# Mutating a minibinder against a Bacteroidota outer membrane barrel protein

The target was an outer membrane protein from Bacteroidota that contains a beta-barrel domain. Its site consisted of a largely hydrophobic face of strands, the adjoining loops, and a strand available for backbone pairing.

Target sequence: MKHALTALLFAITLSAFGQASVAYYPFNNLITVSTNADRAFWVDARVQTNTVFGSLSTTICPMVNVARKAQVNYYTGLGVRFNALNGIDDRDVLEGYSLHVGVRIKPLLMVPNLRVAFELAPYSRKDFKTGNLQSFLGLVYQFSKK

Starting binder, 65 residues: DEVKELLKFMLKFAGLNIPWSIDDDDDVTVSITQFDPDDDDDDDENYPPKKLMMKILRILLDLYN

A model of the two together, with the target as the first chain:
Amino acid sequence: MKHALTALLFAITLSAFGQASVAYYPFNNLITVSTNADRAFWVDARVQTNTVFGSLSTTICPMVNVARKAQVNYYTGLGVRFNALNGIDDRDVLEGYSLHVGVRIKPLLMVPNLRVAFELAPYSRKDFKTGNLQSFLGLVYQFSKK
Amino acid sequence: DEVKELLKFMLKFAGLNIPWSIDDDDDVTVSITQFDPDDDDDDDENYPPKKLMMKILRILLDLYN
Repeated sequence: MKHALTALLFAITLSAFGQASVAYYPFNNLITVSTNADRAFWVDARVQTNTVFGSLSTTICPMVNVARKAQVNYYTGLGVRFNALNGIDDRDVLEGYSLHVGVRIKPLLMVPNLRVAFELAPYSRKDFKTGNLQSFLGLVYQFSKK
Repeated sequence: DEVKELLKFMLKFAGLNIPWSIDDDDDVTVSITQFDPDDDDDDDENYPPKKLMMKILRILLDLYN
């Protein structure tokens, strides 16, 4: 409950600047908020929805749209994953790094605020000894789109 | 067209997870799972948000036929 309220407040704050999006990725249990993803450069903030207090992970991802088309944006970016709760326990806050390559589409031109996102994102822990490659599939709502 | 092919690709590769490790002292196998990369979270049979997402993609793909 507290996490949903925090994500809502964050999304409302970004929407006040008029060019923000929110997304939900059910296969990865992520909620994200981003700056305007239609610009060449944008930033995505990702929070895991299924973590309990021992493992609240956040990822900040600067992104670049490498191809922008009428219905499709192809993007790539970098991510840094951290857990602020680790600072309470005197553990490293930084967890690892990721690369992101993905696409966001407008599947319904009559509803351009609704997007579908698909992404491949290799992740490595900061020691480069463990990690995983995941696909991300989600729904995106872009606020304040004319 | 391009959106139709992307929707097909999304349906095919949804939920992919491939963990890797160098320092795992036990038998680490590269596991390729597409239906349930998050199943380590307990009971996930027919988890409604995943099913809904796949249904939405199929409906969207049908609109492009």

The binder laid two helices against the site and ran its first strand alongside target residues 129 to 135. All structures and binding effects here were computed, not measured. Each design was made from the best one so far, the parent, and compared with it. Mutations always refer to the binder.

## 1. Pro49 to Asp

The modeled complex suggested that Pro49 to Asp left binding essentially unchanged. In the second helix, the proline had only grazed target Tyr24 and Pro26. Aspartate hydrogen-bonded to that tyrosine and rested against the target's proline, while binder Asp24 gained a salt bridge to target Lys129. These additions brought no clear benefit, and the starting binder remained the parent.

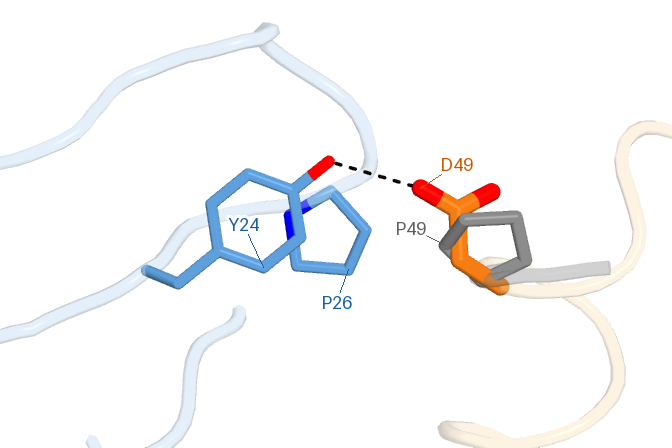
Pro49 to Asp beside target Tyr24 and Pro26, with the old side chain gray, the new one orange and target residues blue. Here and below, any dashes link polar atoms that lie close in one sampled model; the text counts only contacts that most of the models share.

## 2. Phe13 to Glu, Asp38 to Arg

With Phe13 to Glu and Asp38 to Arg, predicted affinity fell. The variant could not be placed reliably on the target. In the first helix, Phe13 had packed against target Phe118, whereas Asp38 sat in a loop without lasting target contact. Trading an aromatic ring for a charge on a greasy surface was the likelier cause, though neither mutation was tested alone.

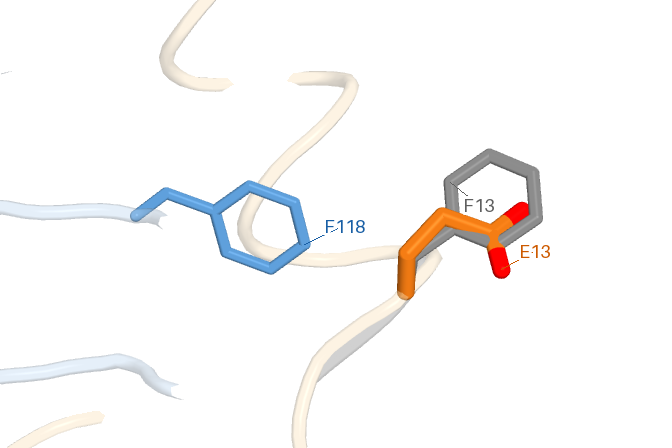
Phe13 to Glu, with target Phe118.

## 3. Leu16 to Ser, Asn17 to Ser, Pro49 to Phe

The variant with Leu16 to Ser, Asn17 to Ser and Pro49 to Phe was predicted to perform worse than the parent. No dependable binding arrangement emerged. Leu16 had paired its backbone with target Ser135, and Asn17 had contacted target Asn132 and Gln134. The serines may have weakened this strand, but the bulky ring at 49 could also have contributed.

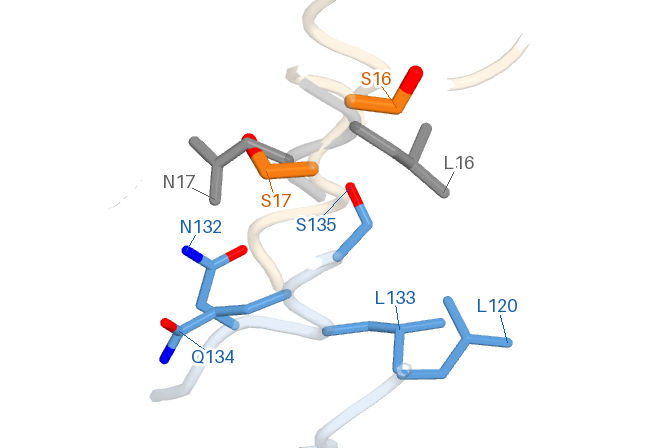
Leu16 to Ser and Asn17 to Ser, with target Leu120 and Asn132 through Ser135.

## 4. Asp39 to Ala

According to the prediction, the Asp39 to Ala variant bound no differently from the parent. Neither side chain made lasting target contact from this loop, which probably explains why the charge was dispensable.

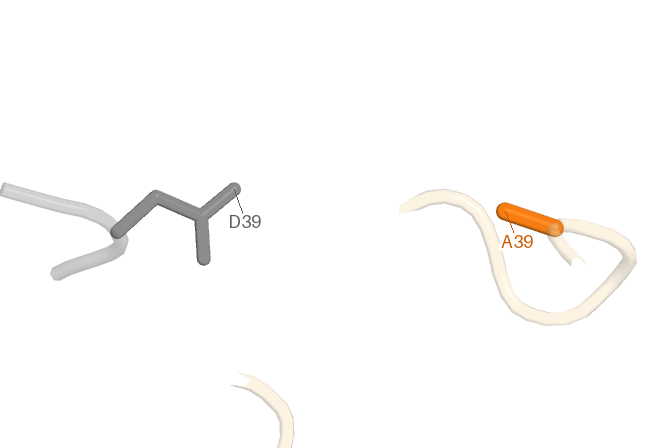
Asp39 to Ala, with the old binder overlaid on the new pose and no target residue near enough to draw.

## 5. Glu2 to Thr, Trp20 to Tyr

Modeling suggested that Glu2 to Thr with Trp20 to Tyr made little difference to binding. Threonine gave up the glutamate's salt bridge to target Lys69 and hydrogen bond to target Tyr74. On the strand, tyrosine lost the larger ring's packing against target Phe128 and Asn132, but hydrogen-bonded to target Ser124 and the Thr130 backbone. Gains may have offset losses, and the parent stayed.

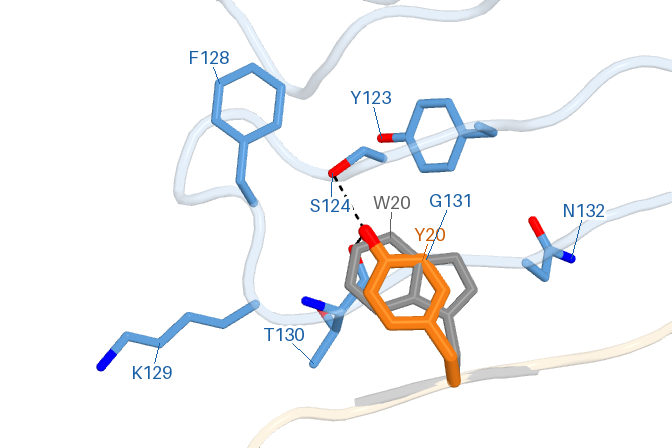
Trp20 to Tyr, with target Tyr123, Ser124 and Phe128 through Asn132.

## 6. Glu2 to Tyr, Leu7 to Met, Asp23 to Glu

For Glu2 to Tyr, Leu7 to Met and Asp23 to Glu, computed affinity declined. The variant's placement was too uncertain to read contacts from. In the parent, Glu2 and Asp23 had formed salt bridges with target Lys69 and Lys129 respectively, and Leu7 had leaned on target Ile105. Since threonine had been tolerated at 2, losing that bridge seemed an incomplete explanation.

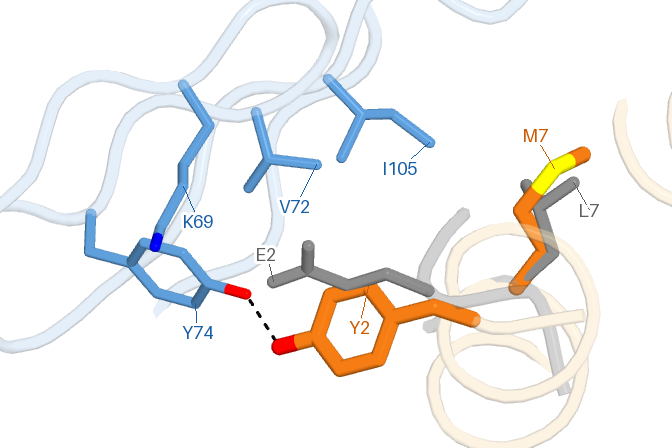
Glu2 to Tyr and Leu7 to Met, with target Lys69, Val72, Tyr74 and Ile105.

## 7. Asp26 to Gly, Pro49 to Asp

Combining Asp26 to Gly with Pro49 to Asp was predicted to outperform the parent. Asp49 again hydrogen-bonded to target Tyr24 and packed against target Pro26. Because it had been neutral alone, the gain pointed to Gly26, at least in this combination. That second-strand position made no stable target contact, so any effect was presumably indirect, perhaps easing repulsion within an acidic stretch. This design became the parent.

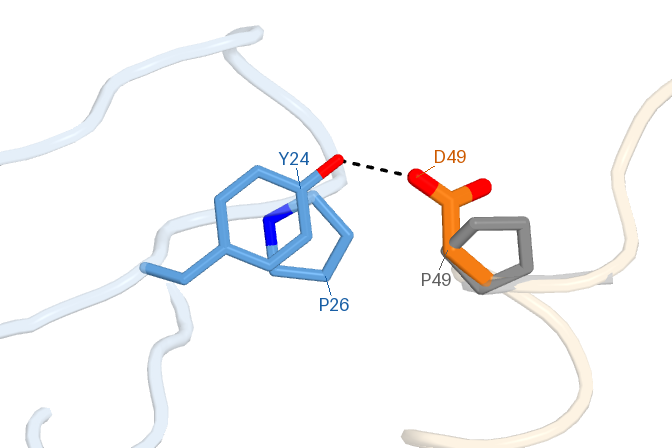
Pro49 to Asp, with target Tyr24 and Pro26.

## 8. Gly15 to Phe, Leu16 to Met

By the prediction, the Gly15 to Phe, Leu16 to Met variant bound far worse than the parent. Gly15, in the loop leading into the first strand, had made a backbone hydrogen bond to target Ser135. Phenylalanine lost it and packed against target Phe27, which binder Phe35 stopped touching. Met16 kept the strand pairing and added contact with target Leu133, so suspicion fell mainly on position 15.

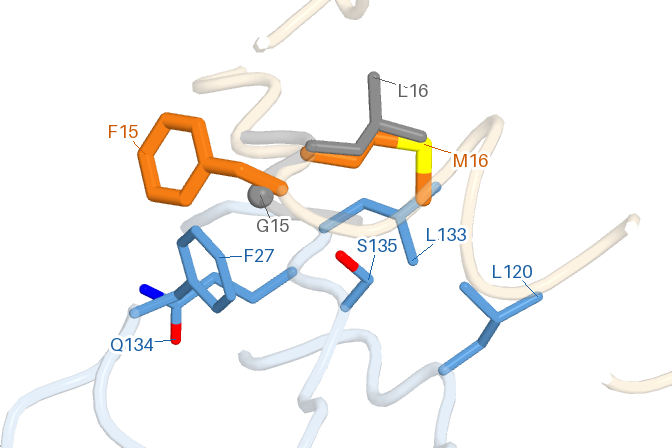
Gly15 to Phe and Leu16 to Met, with target Phe27, Leu120 and Leu133 through Ser135.

## 9. Phe13 to Leu, Gly15 to Glu, Leu16 to Arg

The modeling indicated that Phe13 to Leu, Gly15 to Glu and Leu16 to Arg greatly loosened binding. It produced no trustworthy complex. All three original residues had hydrogen-bonded to target Ser135 through backbone atoms, and Phe13 had also covered target Phe118. A smaller hydrophobe and two new charges may have disrupted this junction, though their effects could not be separated.

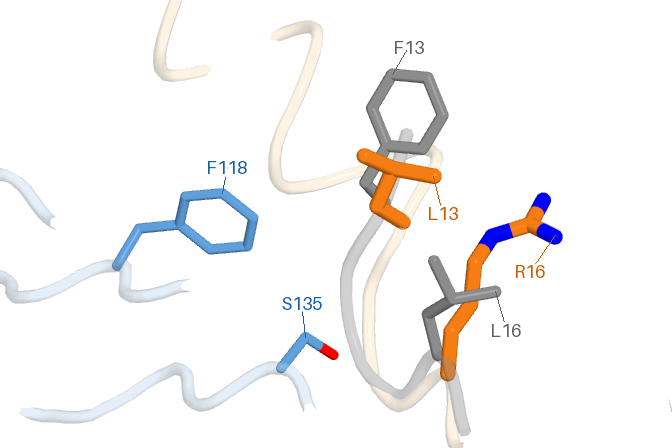
Phe13 to Leu and Leu16 to Arg, with target Phe118 and Ser135.

## 10. Glu2 to Phe, Asn17 to Gln

Predicted affinity for Glu2 to Phe with Asn17 to Gln was reduced. Phenylalanine still touched target Tyr74 but could neither hydrogen-bond to it nor pair with target Lys69. Gln17 lay against target Gln134 as the asparagine had, while binder Trp20 lost contact with target Asn132. Together with design 6, this hinted that rings suited position 2 poorly, without isolating the effect.

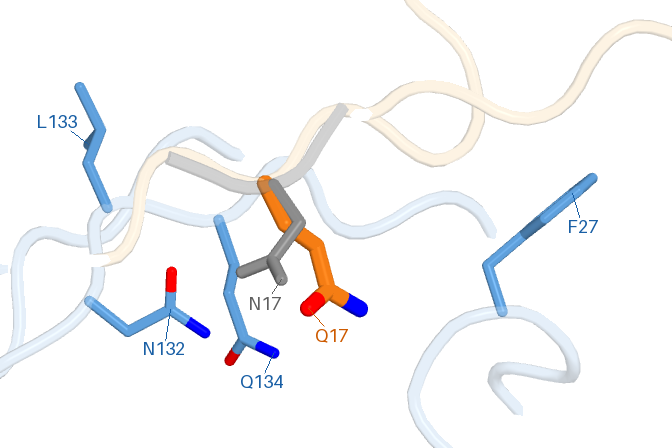
Asn17 to Gln, with target Phe27 and Asn132 through Gln134.

## 11. Phe13 to Val, Asn17 to Leu, Ile18 to Met

With Phe13 to Val, Asn17 to Leu and Ile18 to Met, the binder was expected to perform far worse than the parent. Its position on the target was unresolved. Valine may have been too short to reach target Phe118, and leucine put a hydrophobe beside polar target Gln134. Methionine replaced a strand-favoring, beta-branched residue that had packed on target Leu133. Any of these could have mattered.

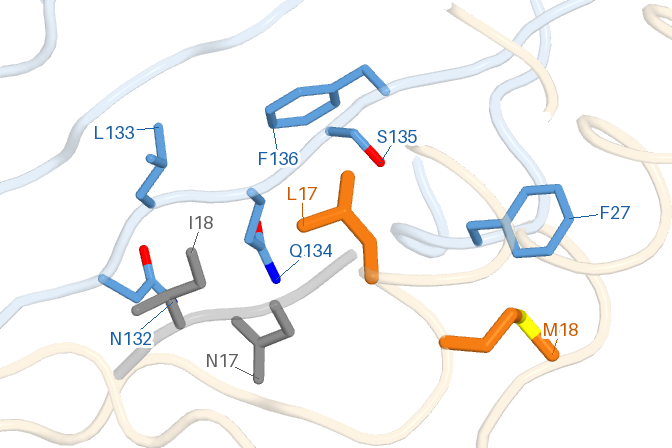
Asn17 to Leu and Ile18 to Met, overlaid on the earlier design's pose, with target Phe27 and Asn132 through Phe136.

## 12. Ile22 to Glu

According to the prediction, the Ile22 to Glu variant bound worse than the parent. Glutamate kept the backbone pairing with target Lys129 and packed against it, without forming a salt bridge. The contacts did not explain the loss. Possibly another negative charge was unwelcome just before the binder's run of aspartates.

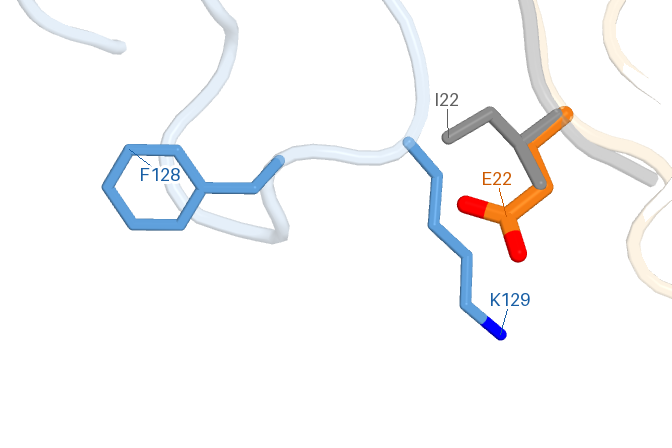
Ile22 to Glu, with target Phe128 and Lys129.

## 13. Leu6 to Tyr, Leu16 to Val, Leu63 to Gln

The modeled complex suggested that Leu6 to Tyr, Leu16 to Val and Leu63 to Gln weakened binding sharply. Leu6 had nestled against target Val72 and Val103. Tyrosine left Val103 for target Tyr74 and Ile105, and binder Glu2 lost its packing on that tyrosine. Val16 preserved the strand pairing, and position 63 only brushed target Leu108 either way. Crowding by the larger ring was a plausible but unisolated cause.

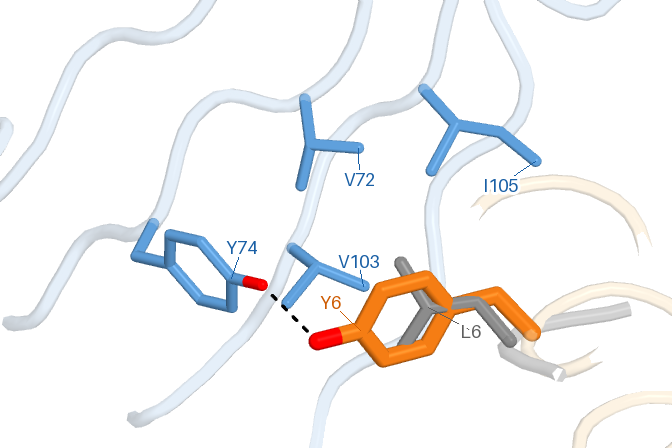
Leu6 to Tyr, with target Val72, Tyr74, Val103 and Ile105.

## 14. Ile22 to Gln, Asp49 to Ile

For Ile22 to Gln with Asp49 to Ile, computed affinity was about the same. Glutamine retained the backbone pairing with target Lys129, and its tolerance fit the idea that charge had been glutamate's problem. Ile49 kept contact with target Pro26 but dropped the hydrogen bond to target Tyr24, while binder Asn46 gained one to target Asn29. Neither mutation was kept.

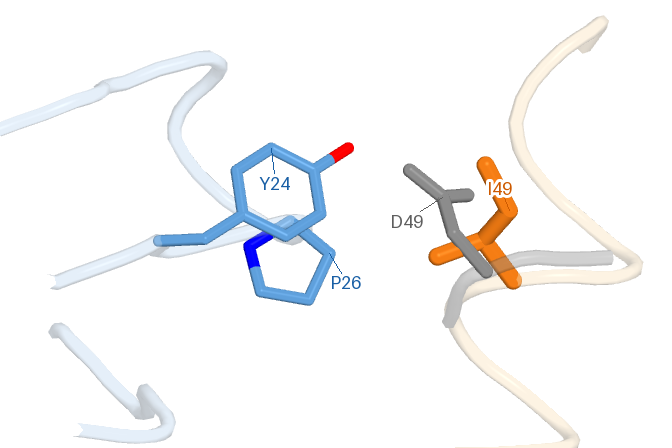
Asp49 to Ile, with target Tyr24 and Pro26.

## 15. Pro19 to Glu, Ser31 to Val, Asp49 to Ala

The variant with Pro19 to Glu, Ser31 to Val and Asp49 to Ala was predicted to perform better than the parent. The mutated residues hardly engaged the target: 19 skimmed target Gly131 and Asn132, 31 made no lasting contact, and Ala49 gave up the bond to target Tyr24. However, binder Asn17 and Asn46 gained hydrogen bonds to target Gln134 and Asn29 respectively. Removing a strand proline, adding a strand-favoring valine or placing alanine in a helix could each have steadied the fold. All three were carried into the new parent.

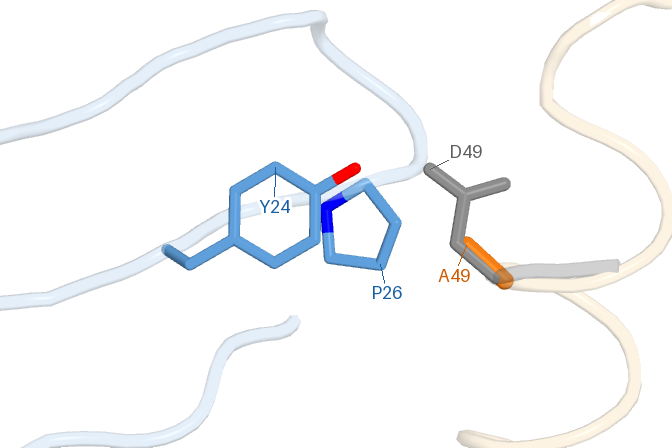
Asp49 to Ala, with target Tyr24 and Pro26.

## 16. Asp1 to Asn

By the prediction, the Asp1 to Asn variant bound better than the parent. Neither residue held a contact with the target, so the interface offered no explanation. Trimming the negative charge of a very acidic binder may have helped. This design became the parent.

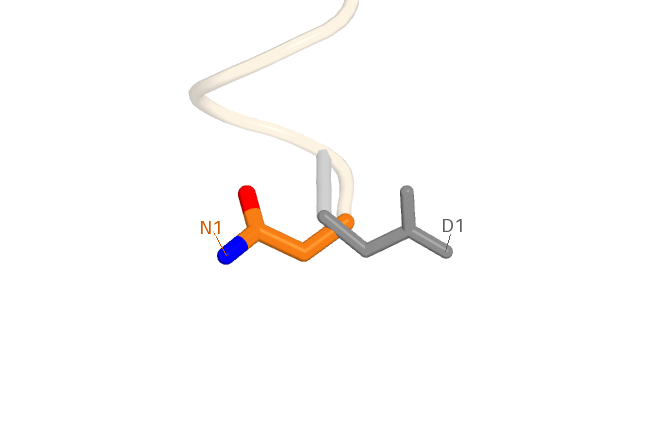
Asp1 to Asn, with no target residue close enough to draw.

## 17. Gly15 to Tyr

Modeling suggested that Gly15 to Tyr loosened binding severely. Like phenylalanine earlier, tyrosine packed against target Phe27 and lost the backbone hydrogen bond to target Ser135. Binder Phe13 also came off target Phe118. This single mutation showed how sensitive the position was, probably because the loop needed glycine's small size or backbone freedom.

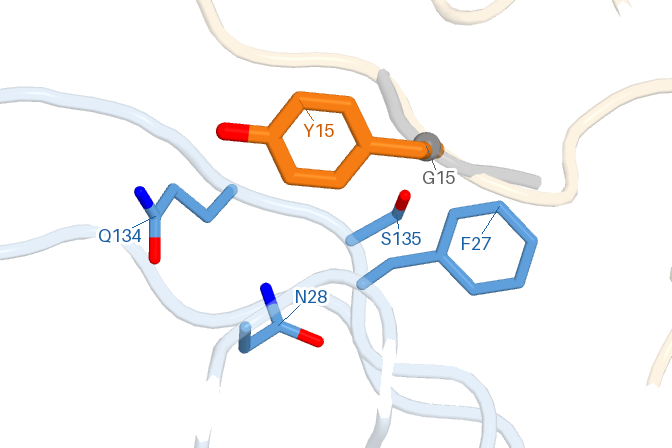
Gly15 to Tyr, with target Phe27, Asn28, Gln134 and Ser135.

## 18. Ala14 to Ser, Ile18 to Thr, Ile22 to Ala

With Ala14 to Ser, Ile18 to Thr and Ile22 to Ala, predicted affinity dropped steeply. Residue 14 shifted from target Phe27 to Leu137, and binder Met53 also lost Phe27. Thr18 and Ala22 kept their backbone pairing, but threonine no longer packed against target Leu133. Lost hydrophobic contact seemed the likely shared cause, as backbone bonds alone did not preserve the result.

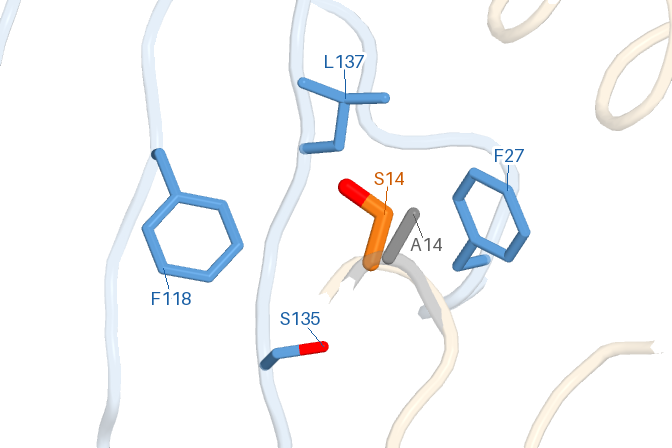
Ala14 to Ser, with target Phe27, Phe118, Ser135 and Leu137.

## 19. Val3 to Ile, Pro48 to Glu, Ala49 to Asp

The design with Val3 to Ile, Pro48 to Glu and Ala49 to Asp was predicted to perform on par with the parent. The longer Ile3 reached beyond target Gln71 to Val72 and Ile105, though binder Glu2 lost contact with that valine. Position 48 stayed clear of the target, and Asp49 restored the bond to target Tyr24. The added contacts gave no net advantage, and the parent stayed.

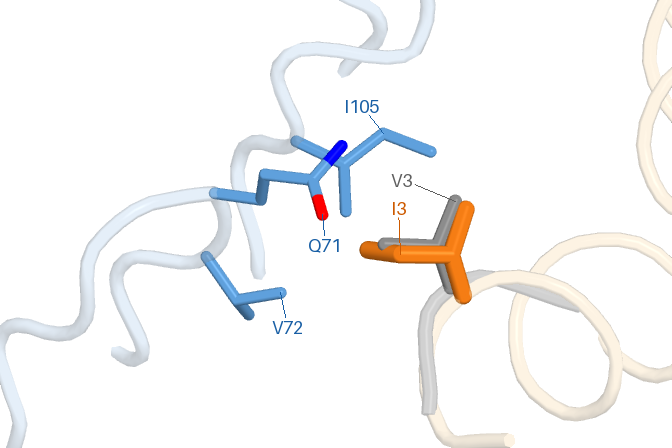
Val3 to Ile, with target Gln71, Val72 and Ile105.

## The best design and what the target wanted

Design 16 was the best overall, with a confidently modeled interface and far better predicted binding than the start. It carried Asp1 to Asn, Pro19 to Glu, Asp26 to Gly, Ser31 to Val and Pro49 to Ala, all at the margins of the interface or outside it.

Final sequence: NEVKELLKFMLKFAGLNIEWSIDDDGDVTVVITQFDPDDDDDDDENYPAKKLMMKILRILLDLYN

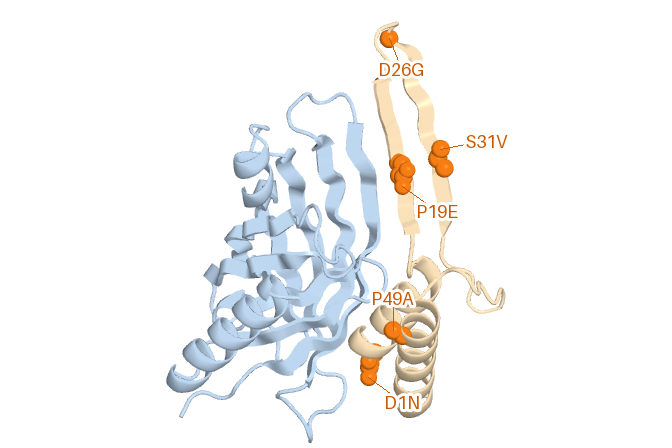
The final complex, with the target pale blue, the binder pale orange and side chains differing from the start as orange spheres.

The predictions favored keeping the hydrophobic face intact. In the first helix, that meant binder Leu6 on target Val72 and Val103, Leu7 and Met10 on target Ile105, and Phe9 and Phe13 on target Phe118. In the second, binder Met53, Met54, Leu57 and Leu60 covered target Phe27, Leu137 and the Pro107 loop, although these binder positions were never varied.

They also favored small residues at 14 and 15, particularly Gly15, leading into a strand paired with target Ser135, Leu133, Gly131 and Lys129. That strand did best with Leu16, a polar Asn17 facing target Gln134, a hydrophobic Ile18 and an aromatic residue at 20. Glutamate or threonine served at position 2, and position 49 accepted several kinds of side chain.

The clearest things to avoid were a bulky ring at 15 and glutamate at 22. Rings at 2 or 6 and replacements at 13, 14, 16, 17 or 18 also went with poorer predictions, but only in combined mutations. Gains came with fewer acidic residues away from the contact surface and changes that may have steadied the binder's own fold.